A loop leucine, flanked by an aspartate and a lysine, marks the site on this target, an EfeO-type cupredoxin-like domain-containing protein from Bacillales. The binder was a nanobody, numbered here sequentially along its chain. All structures were computed, and every outcome is a prediction drawn from a modeled interface rather than a measurement.

Target: MHFRRFKLLGYPFLSLVMITGLLVMHHSIQVHTYFPAATRTQTVTISSAGFLPNRITVREGDLVSLMIVNTDLKPHNLAIHELKIASSELKPSQSALLQFSARKKGSYAFVSDTPGYPETGFQGMLIIQ

Starting nanobody: QVQLQESGGGLVQAGDSLRLSCAASGRTSSITRMGWFRQAPGKEREFVAGIEVESGSTHYADFVKGRFTISRDNVKNTVYLQMNSLKPEDTAVYYCAAISVSLIGGLPSVKLYWGQGTQVTVSS

Predicted starting complex, target first:
């Protein structure tokens, strides 16, 4: 009989590999938890000329916190459709906080779409690297 | 503090013109945008026109484009709304608005100021 459930009886061997892997992962996790994922805070101003900044770079694993402030006389928002996140509509002088985890590397367009479609001139790029 | 005072409202007939004025006083150096809103009875206040102080760039709501013109006298800190070809549906209280932007502790502090409003009534 060549196929036995001896893998369970090889528990010390599997435990050693798991313990060694857990220790390596634990040290990697401890190194990561000793340097926790950074909080990336950015103020984004919306004016009649668009977003400032219109290019935001963050690292994969960051907790991103965007403080969005509308300095225009028209309502606007900030939406990142590929990530399925958006701020509320901001009337003149209103601000909102938009928070999310930067989970996947890539480039993601953000827009103002308060009229139900992307507004011309209100485009930016979130870069997760 | 910024104070805004409108003038130039009144009763006119359809097809007539009016010019609204709004004088800004107080701490006007931080004003970056000025403009006009209107509110008809039972409706929300809506944007009409705006002007960027530094560049002079203008923006209009779709419903007034081509009939109204916003302009600014920088020396007097006064904005104007020239309203031509007035229609009964333009009947509203017109409000001057100003956006002030300053930095407090490195963070933008944005304030919106309103005038008291001036009534425009357009009869058919």
């Amino acid at each position: 009989m060549h196929f036995r459930r001896f893998k369970l009886l090889g528990y010390p061997f599997l435990s050693l590999v798991m313990i060694t892997g857990l220790l390596v992962m634990h040290h990697s996790i401890q190194v990561h938890t000793y340097f926790p994922a950074a909080t990336r805070t950015q103020t984004v101003t919306i004016s009649s000329a668009g977003f400032l900044p219109n290019r935001i770079t963050v690292r994969e694993g960051d907790l991103v916190s965007l403080m969005i402030v509308n300095t225009d006389l028209k309502p606007h928002n900030l939406a990142i459709h590929e990530l399925k996140i958006a701020s509320s509509e901001l009337k003149p002088s209103q601000s909102a906080l938009l928070q999310f985890s930067a989970r996947k590397k890539g480039s993601y367009a953000f827009v103002s779409d308060t009229p139900g479609y992307p507004e011309t001139g209100f485009q930016g790029m979130l870069i997760i690297q | 503090q910024v104070q805004l005072q409108e003038s130039g409202g009144g009763l006119v007939q359809a097809g007539d013109s009016l010019r609204l004025s709004c004088a800004a006083s107080g701490r006007t150096s931080s004003i970056t945008r000025m403009g006009w809103f209107r509110q008809a009875p039972g409706k929300e206040r809506e944007f009409v026109a705006g002007i960027e102080v530094e560049s002079g760039s203008t923006h209009y709501a779709d419903f007034v484009k081509g009939r109204f013109t916003i302009s600014r006298d920088n020396v007097k800190n006064t904005v104007y709304l020239q309203m031509n070809s007035l229609k009964p549906e333009d009947t509203a209280v017109y409000y001057c608005a100003a956006i002030s932007v300053s930095l407090i502790g490195g963070l933008p502090s944005v304030k919106l100021y309103w005038g008291q409003g001036t009534q425009v009534t357009v009869s058919s």

At the start, the binder's R33, F37, F47 and I99 surrounded that leucine, the target's L73. R33 also formed a salt bridge with target D72 and a hydrogen bond to target S48. Each mutant was made from, and compared with, the best design so far, called the parent.

## Mutant 1

I99L appeared to impair binding in the prediction. In CDR3, I99 had packed against the target's T71 and L73, but the mutant found no reliable pose. Leucine branches farther from the backbone than isoleucine, which may have spoiled the fit in these surroundings.

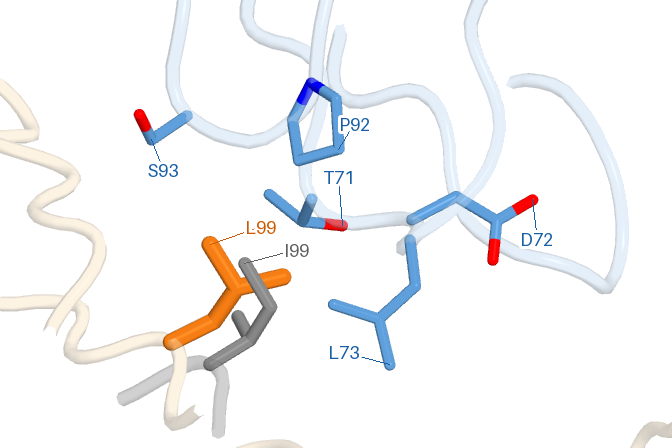
I99L near target T71, D72 and L73, with the old side chain gray, the new one orange and target residues blue. These views use one predicted model apiece and draw its polar contacts as dashes; the text follows the consensus of the predictions, so the two can differ.

## Mutant 2

In silico, the affinity of E52Y+G105L declined relative to the parent. E52 in CDR2 had only grazed target S48, and G105 in CDR3 had no lasting contact. Both gained bulk, but without a dependable pose neither could be singled out.

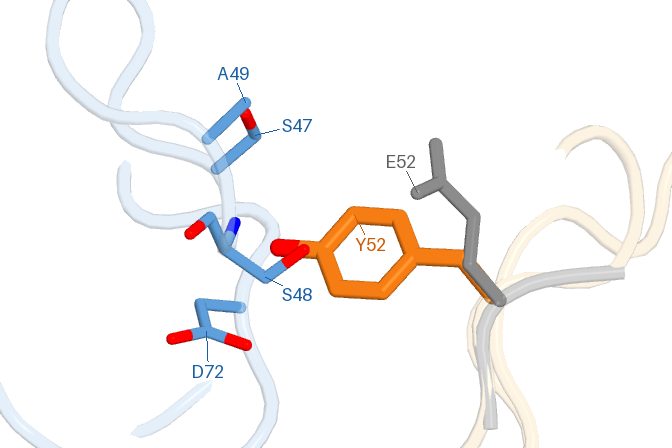
E52Y overlaid on the parent's pose, near target S48 and D72.

## Mutant 3

R33E+I99L+G105L was predicted to be a far better binder and became the parent. In CDR1, E33 gave up the arginine's bonds to target S48 and D72, still packed on L73, and hydrogen-bonded to its backbone. L99 lay against target D72 and L73, while L105 made no steady contact.

Elsewhere, binder F37 reached target P92, binder E44 formed a salt bridge with target K91, and binder E52 hydrogen-bonded to target S48, although binder V110 lost target V69. These gains may have outweighed the repulsion expected between E33 and target D72, but no single mutation could claim the credit.

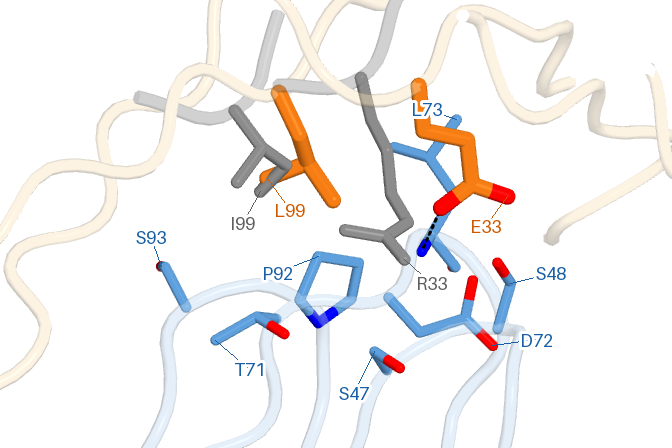
R33E and I99L near target S48, T71, D72 and L73.

## Mutant 4

With E33K+P108R+L112Y in place, the modeled binder appeared to underperform the parent badly. E33 had held target L73, while in CDR3, P108 had rested on target T43 and V69, and L112 on target P92. Three contact points changed at once, and no credible pose remained.

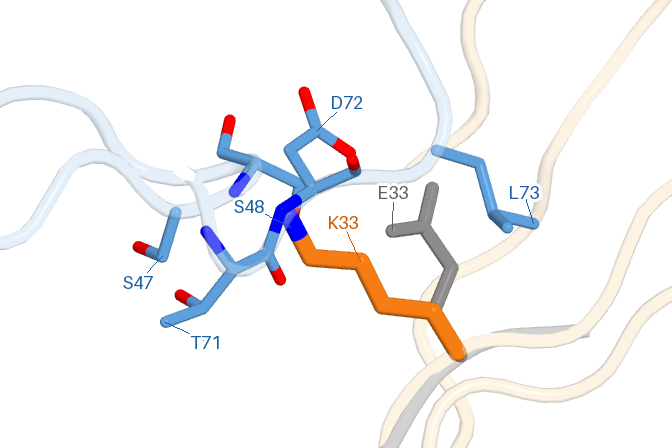
E33K overlaid on the parent's pose, near target D72 and L73.

## Mutant 5

E33K alone appeared to impair predicted binding severely, leaving no reliable pose. Lysine might seem a natural partner for target D72, but it cannot accept a hydrogen bond from the L73 backbone as glutamate can. That bond plausibly mattered more than pairing opposite charges.

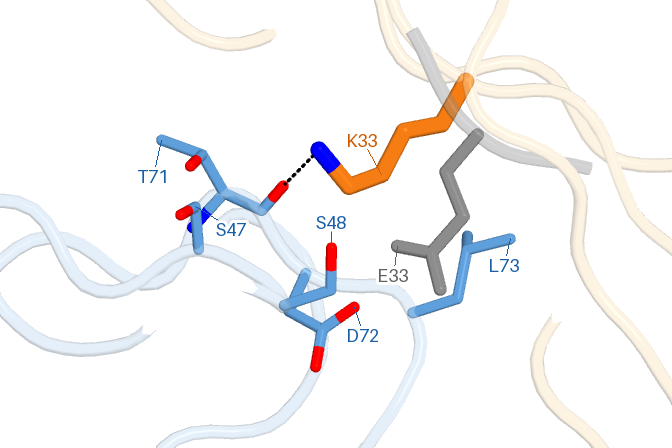
E33K near target S48, D72 and L73.

## Mutant 6

In silico, the affinity of G35D+L99F+V110A fell far below the parent's, and the pose became uncertain. G35 in CDR1 had just brushed target L73, L99 had packed on target D72 and L73, and V110 in CDR3 on target T71 and S93. A charge beside the leucine, an oversized ring or lost packing could each have been responsible.

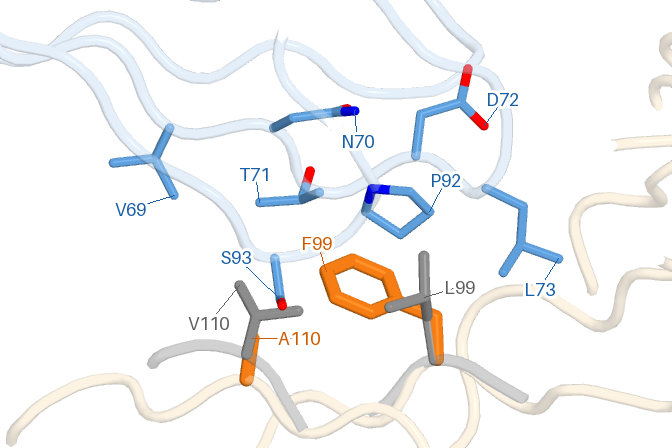
L99F and V110A overlaid on the parent's pose, near target T71, L73 and S93.

## Mutant 7

E33D+H59Y was likely a much poorer binder, with no trustworthy pose in the model. Aspartate keeps the charge but is one carbon shorter, so it may have failed to reach the backbone of target L73. However, H59 in CDR2 had packed on target S48, and the larger tyrosine could also have interfered.

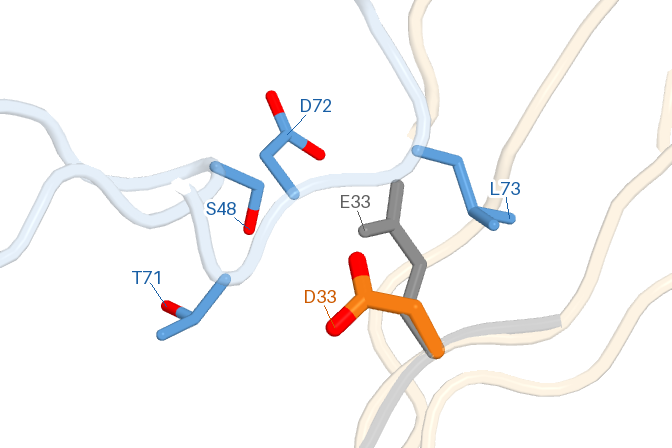
E33D overlaid on the parent's pose, near target D72 and L73.

## Mutant 8

With S29F in place, the binder was predicted to match the parent, which was retained. Neither serine nor phenylalanine at this CDR1 position touched the target consistently, so the ring apparently had nothing to pack against.

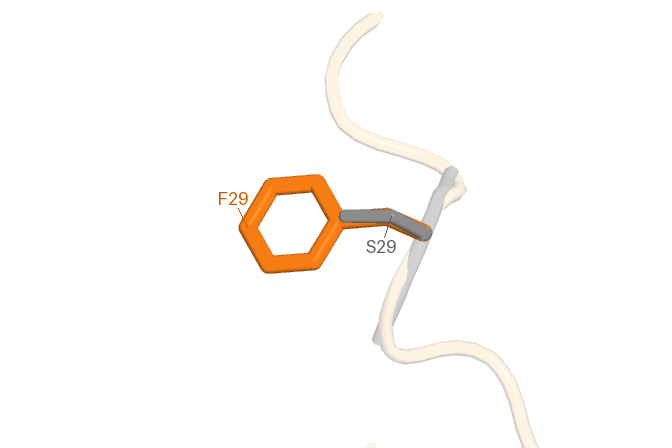
S29F, with no target residue close enough to draw.

## Mutant 9

E52Y+S100T appeared to improve modeled binding and was carried forward. E52 had hydrogen-bonded to target S48, whereas Y52 packed on both S48 and D72 and hydrogen-bonded to D72. Tyrosine suits such a spot, offering a flat surface and a hydroxyl donor while removing a negative charge.

Position 100 in CDR3 made no steady contact either way, so tyrosine was the likelier contributor, though it was not tested alone. The same mutation had fared poorly in mutant 2, suggesting that its value depended on the surrounding residues.

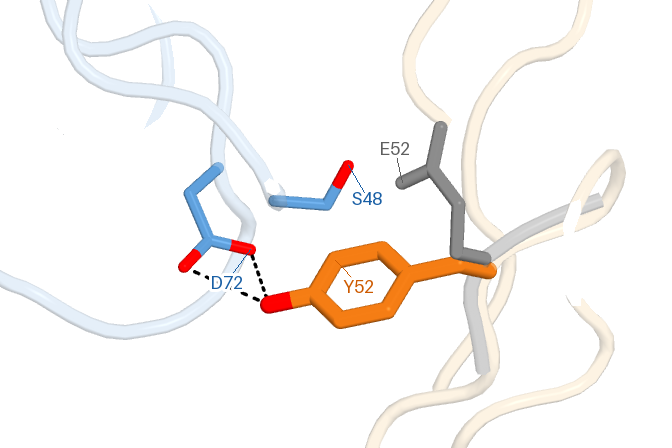
E52Y near target S48 and D72.

## Mutant 10

In silico, the affinity of Y52K dropped sharply. Lysine still packed on target S48 but lost both the packing and the hydrogen bond with D72, and binder V110 slipped off target T71. A flexible positive side chain apparently could not replace the ring, even near an aspartate.

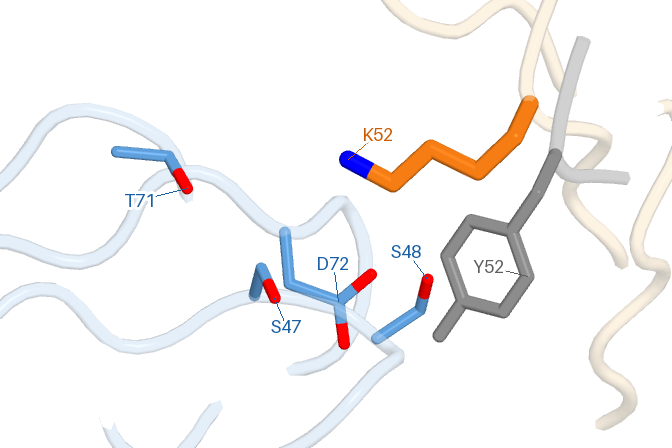
Y52K near target S48 and D72.

## Mutant 11

T32D was likely a better binder by prediction, and it became the parent. Neither residue at this CDR1 position made steady contact with the target, so the contacts did not explain the gain. An indirect effect on neighboring E33 was one possibility.

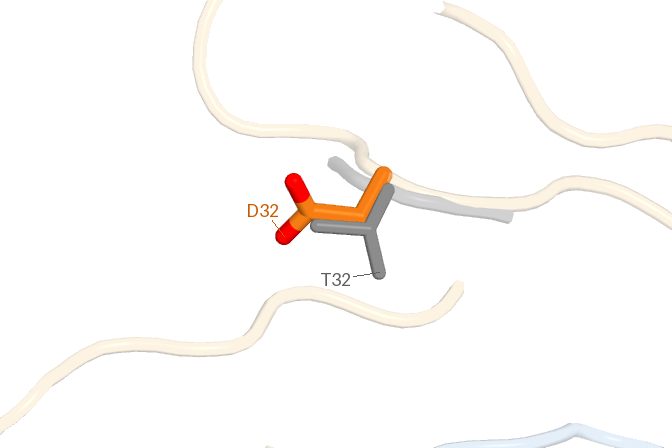
T32D, with no target residue close enough to draw.

## Mutant 12

With V53W+K111Q in place, the modeled binder appeared to match the parent, and the pair was not kept. Position 53 in CDR2 and position 111 in CDR3 stayed out of regular contact with the target before and after.

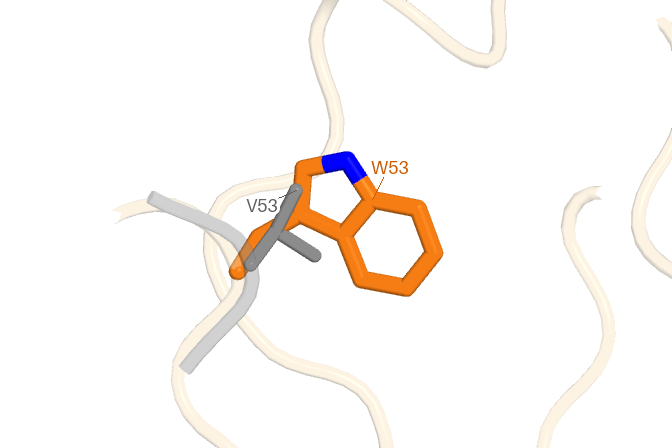
V53W, with no target residue close enough to draw.

## Mutant 13

L112Y appeared to impair predicted binding greatly. L112 had packed against target P92, and with tyrosine the model could not settle on a pose. Aromatic rings often stack well on proline, but this space seemed to suit a smaller aliphatic side chain.

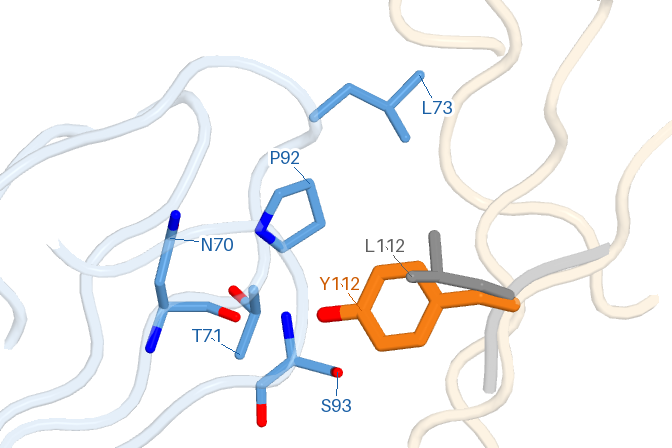
L112Y overlaid on the parent's pose, near target L73, P92 and S93.

## Mutant 14

In silico, the affinity of K111Q was on par with the parent, which stayed. Although flanked by the contacting V110 and L112, neither lysine nor glutamine engaged the target, so the charge seemed dispensable.

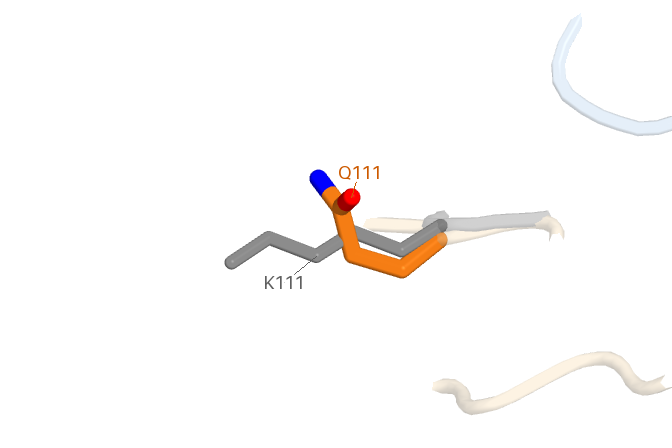
K111Q, with no target residue close enough to draw.

## Mutant 15

Y52N+P108D was predicted to be a far poorer binder. N52 hydrogen-bonded to target S48 but lost the tyrosine's hold on D72. D108 abandoned the proline's packing on target T43 and V69, although binder L107 now reached V69. Both mutations traded packing surface for a small polar group, and either could have caused the loss.

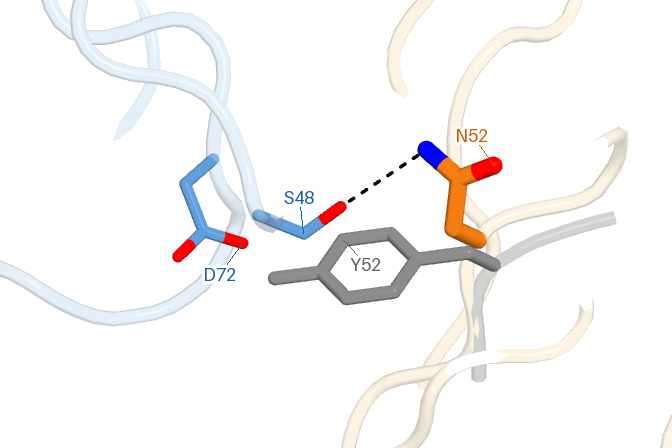
Y52N near target S48 and D72.

## Mutant 16

With S29F in place, now on the parent carrying D32, Y52 and T100, predicted binding was again about the same. Position 29 still made no lasting contact, and the mutation was left behind.

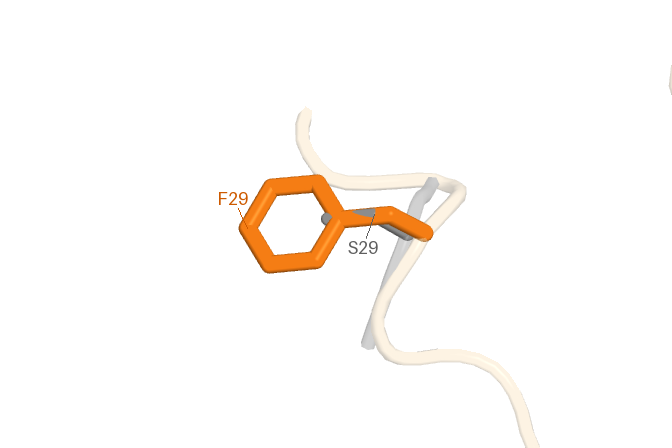
S29F, with no target residue near enough to show.

## Mutant 17

G35Q appeared to impair modeled binding severely, and no dependable pose emerged. Glycine had sat at the edge of contact with target L73, so glutamine probably crowded the space that the leucine occupied. Aspartate in mutant 6 may have done likewise.

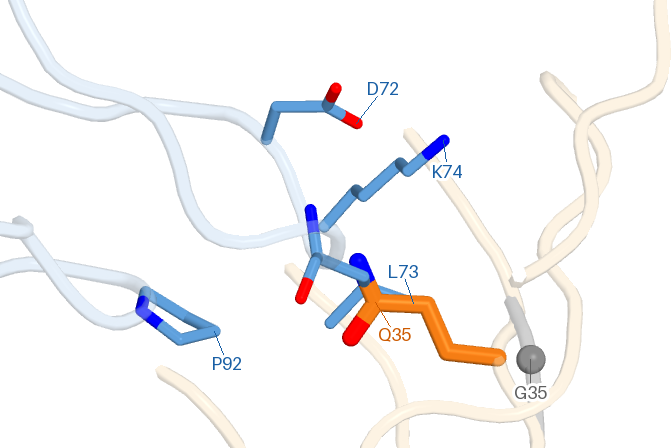
G35Q overlaid on the parent's pose, near target L73 and K74.

## Mutant 18

In silico, the affinity of V53W was level with the parent, so it was not adopted. Like valine, tryptophan found no steady partner on the target, despite sitting next to Y52.

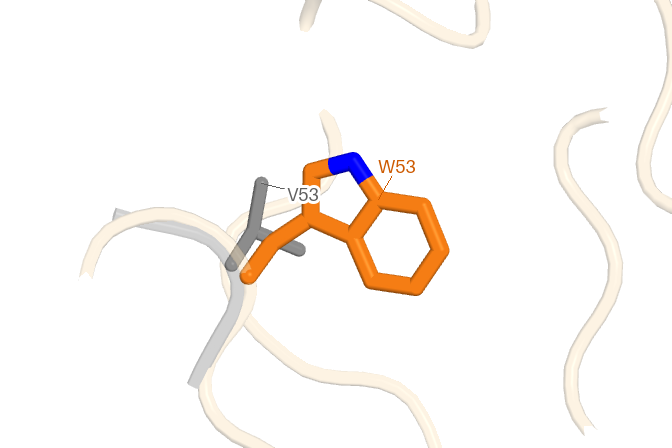
V53W, with no target residue near enough to show.

## What the target wants

The best design was mutant 11, carrying T32D+R33E+E52Y+I99L+S100T+G105L. It had a confidently modeled interface and was predicted to bind far better than the start.

Final nanobody: QVQLQESGGGLVQAGDSLRLSCAASGRTSSIDEMGWFRQAPGKEREFVAGIYVESGSTHYADFVKGRFTISRDNVKNTVYLQMNSLKPEDTAVYYCAALTVSLILGLPSVKLYWGQGTQVTVSS

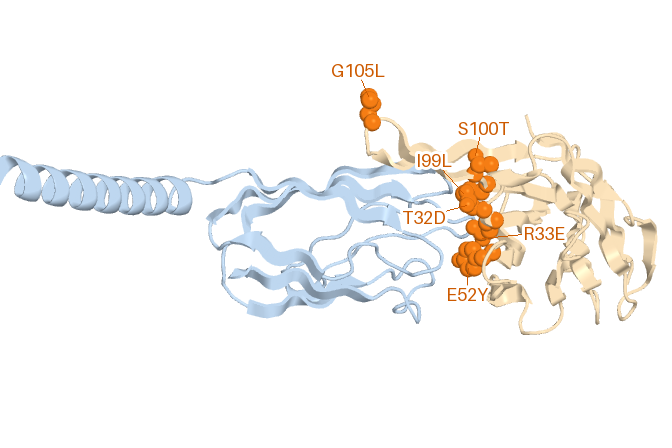
The final complex, with the target pale blue, the binder pale orange and side chains that differ from the start as orange spheres.

The predictions favored enclosing target L73 with binder F37, F47 and L99, leaving room with glycine at 35, and reaching the leucine's backbone with glutamate at 33. Tyrosine at 52 suited target S48 and D72. Along CDR3, compact nonpolar residues covered the rest: V101 and V110 on target T71, P108 on target T43 and V69, and L112 on target P92. Polar support, never tested by mutation, came from binder E44, the Y60 backbone and D62, paired with target K91, K74 and Y117 respectively.

The predictions argued against lysine at binder positions 33 or 52 as a lure for target D72, and against extra bulk at 35 or 112. Changes at 29, 53 and 111 offered no predicted gain. Close fit and well-placed hydrogen bonds appeared to count for more than simple charge matching.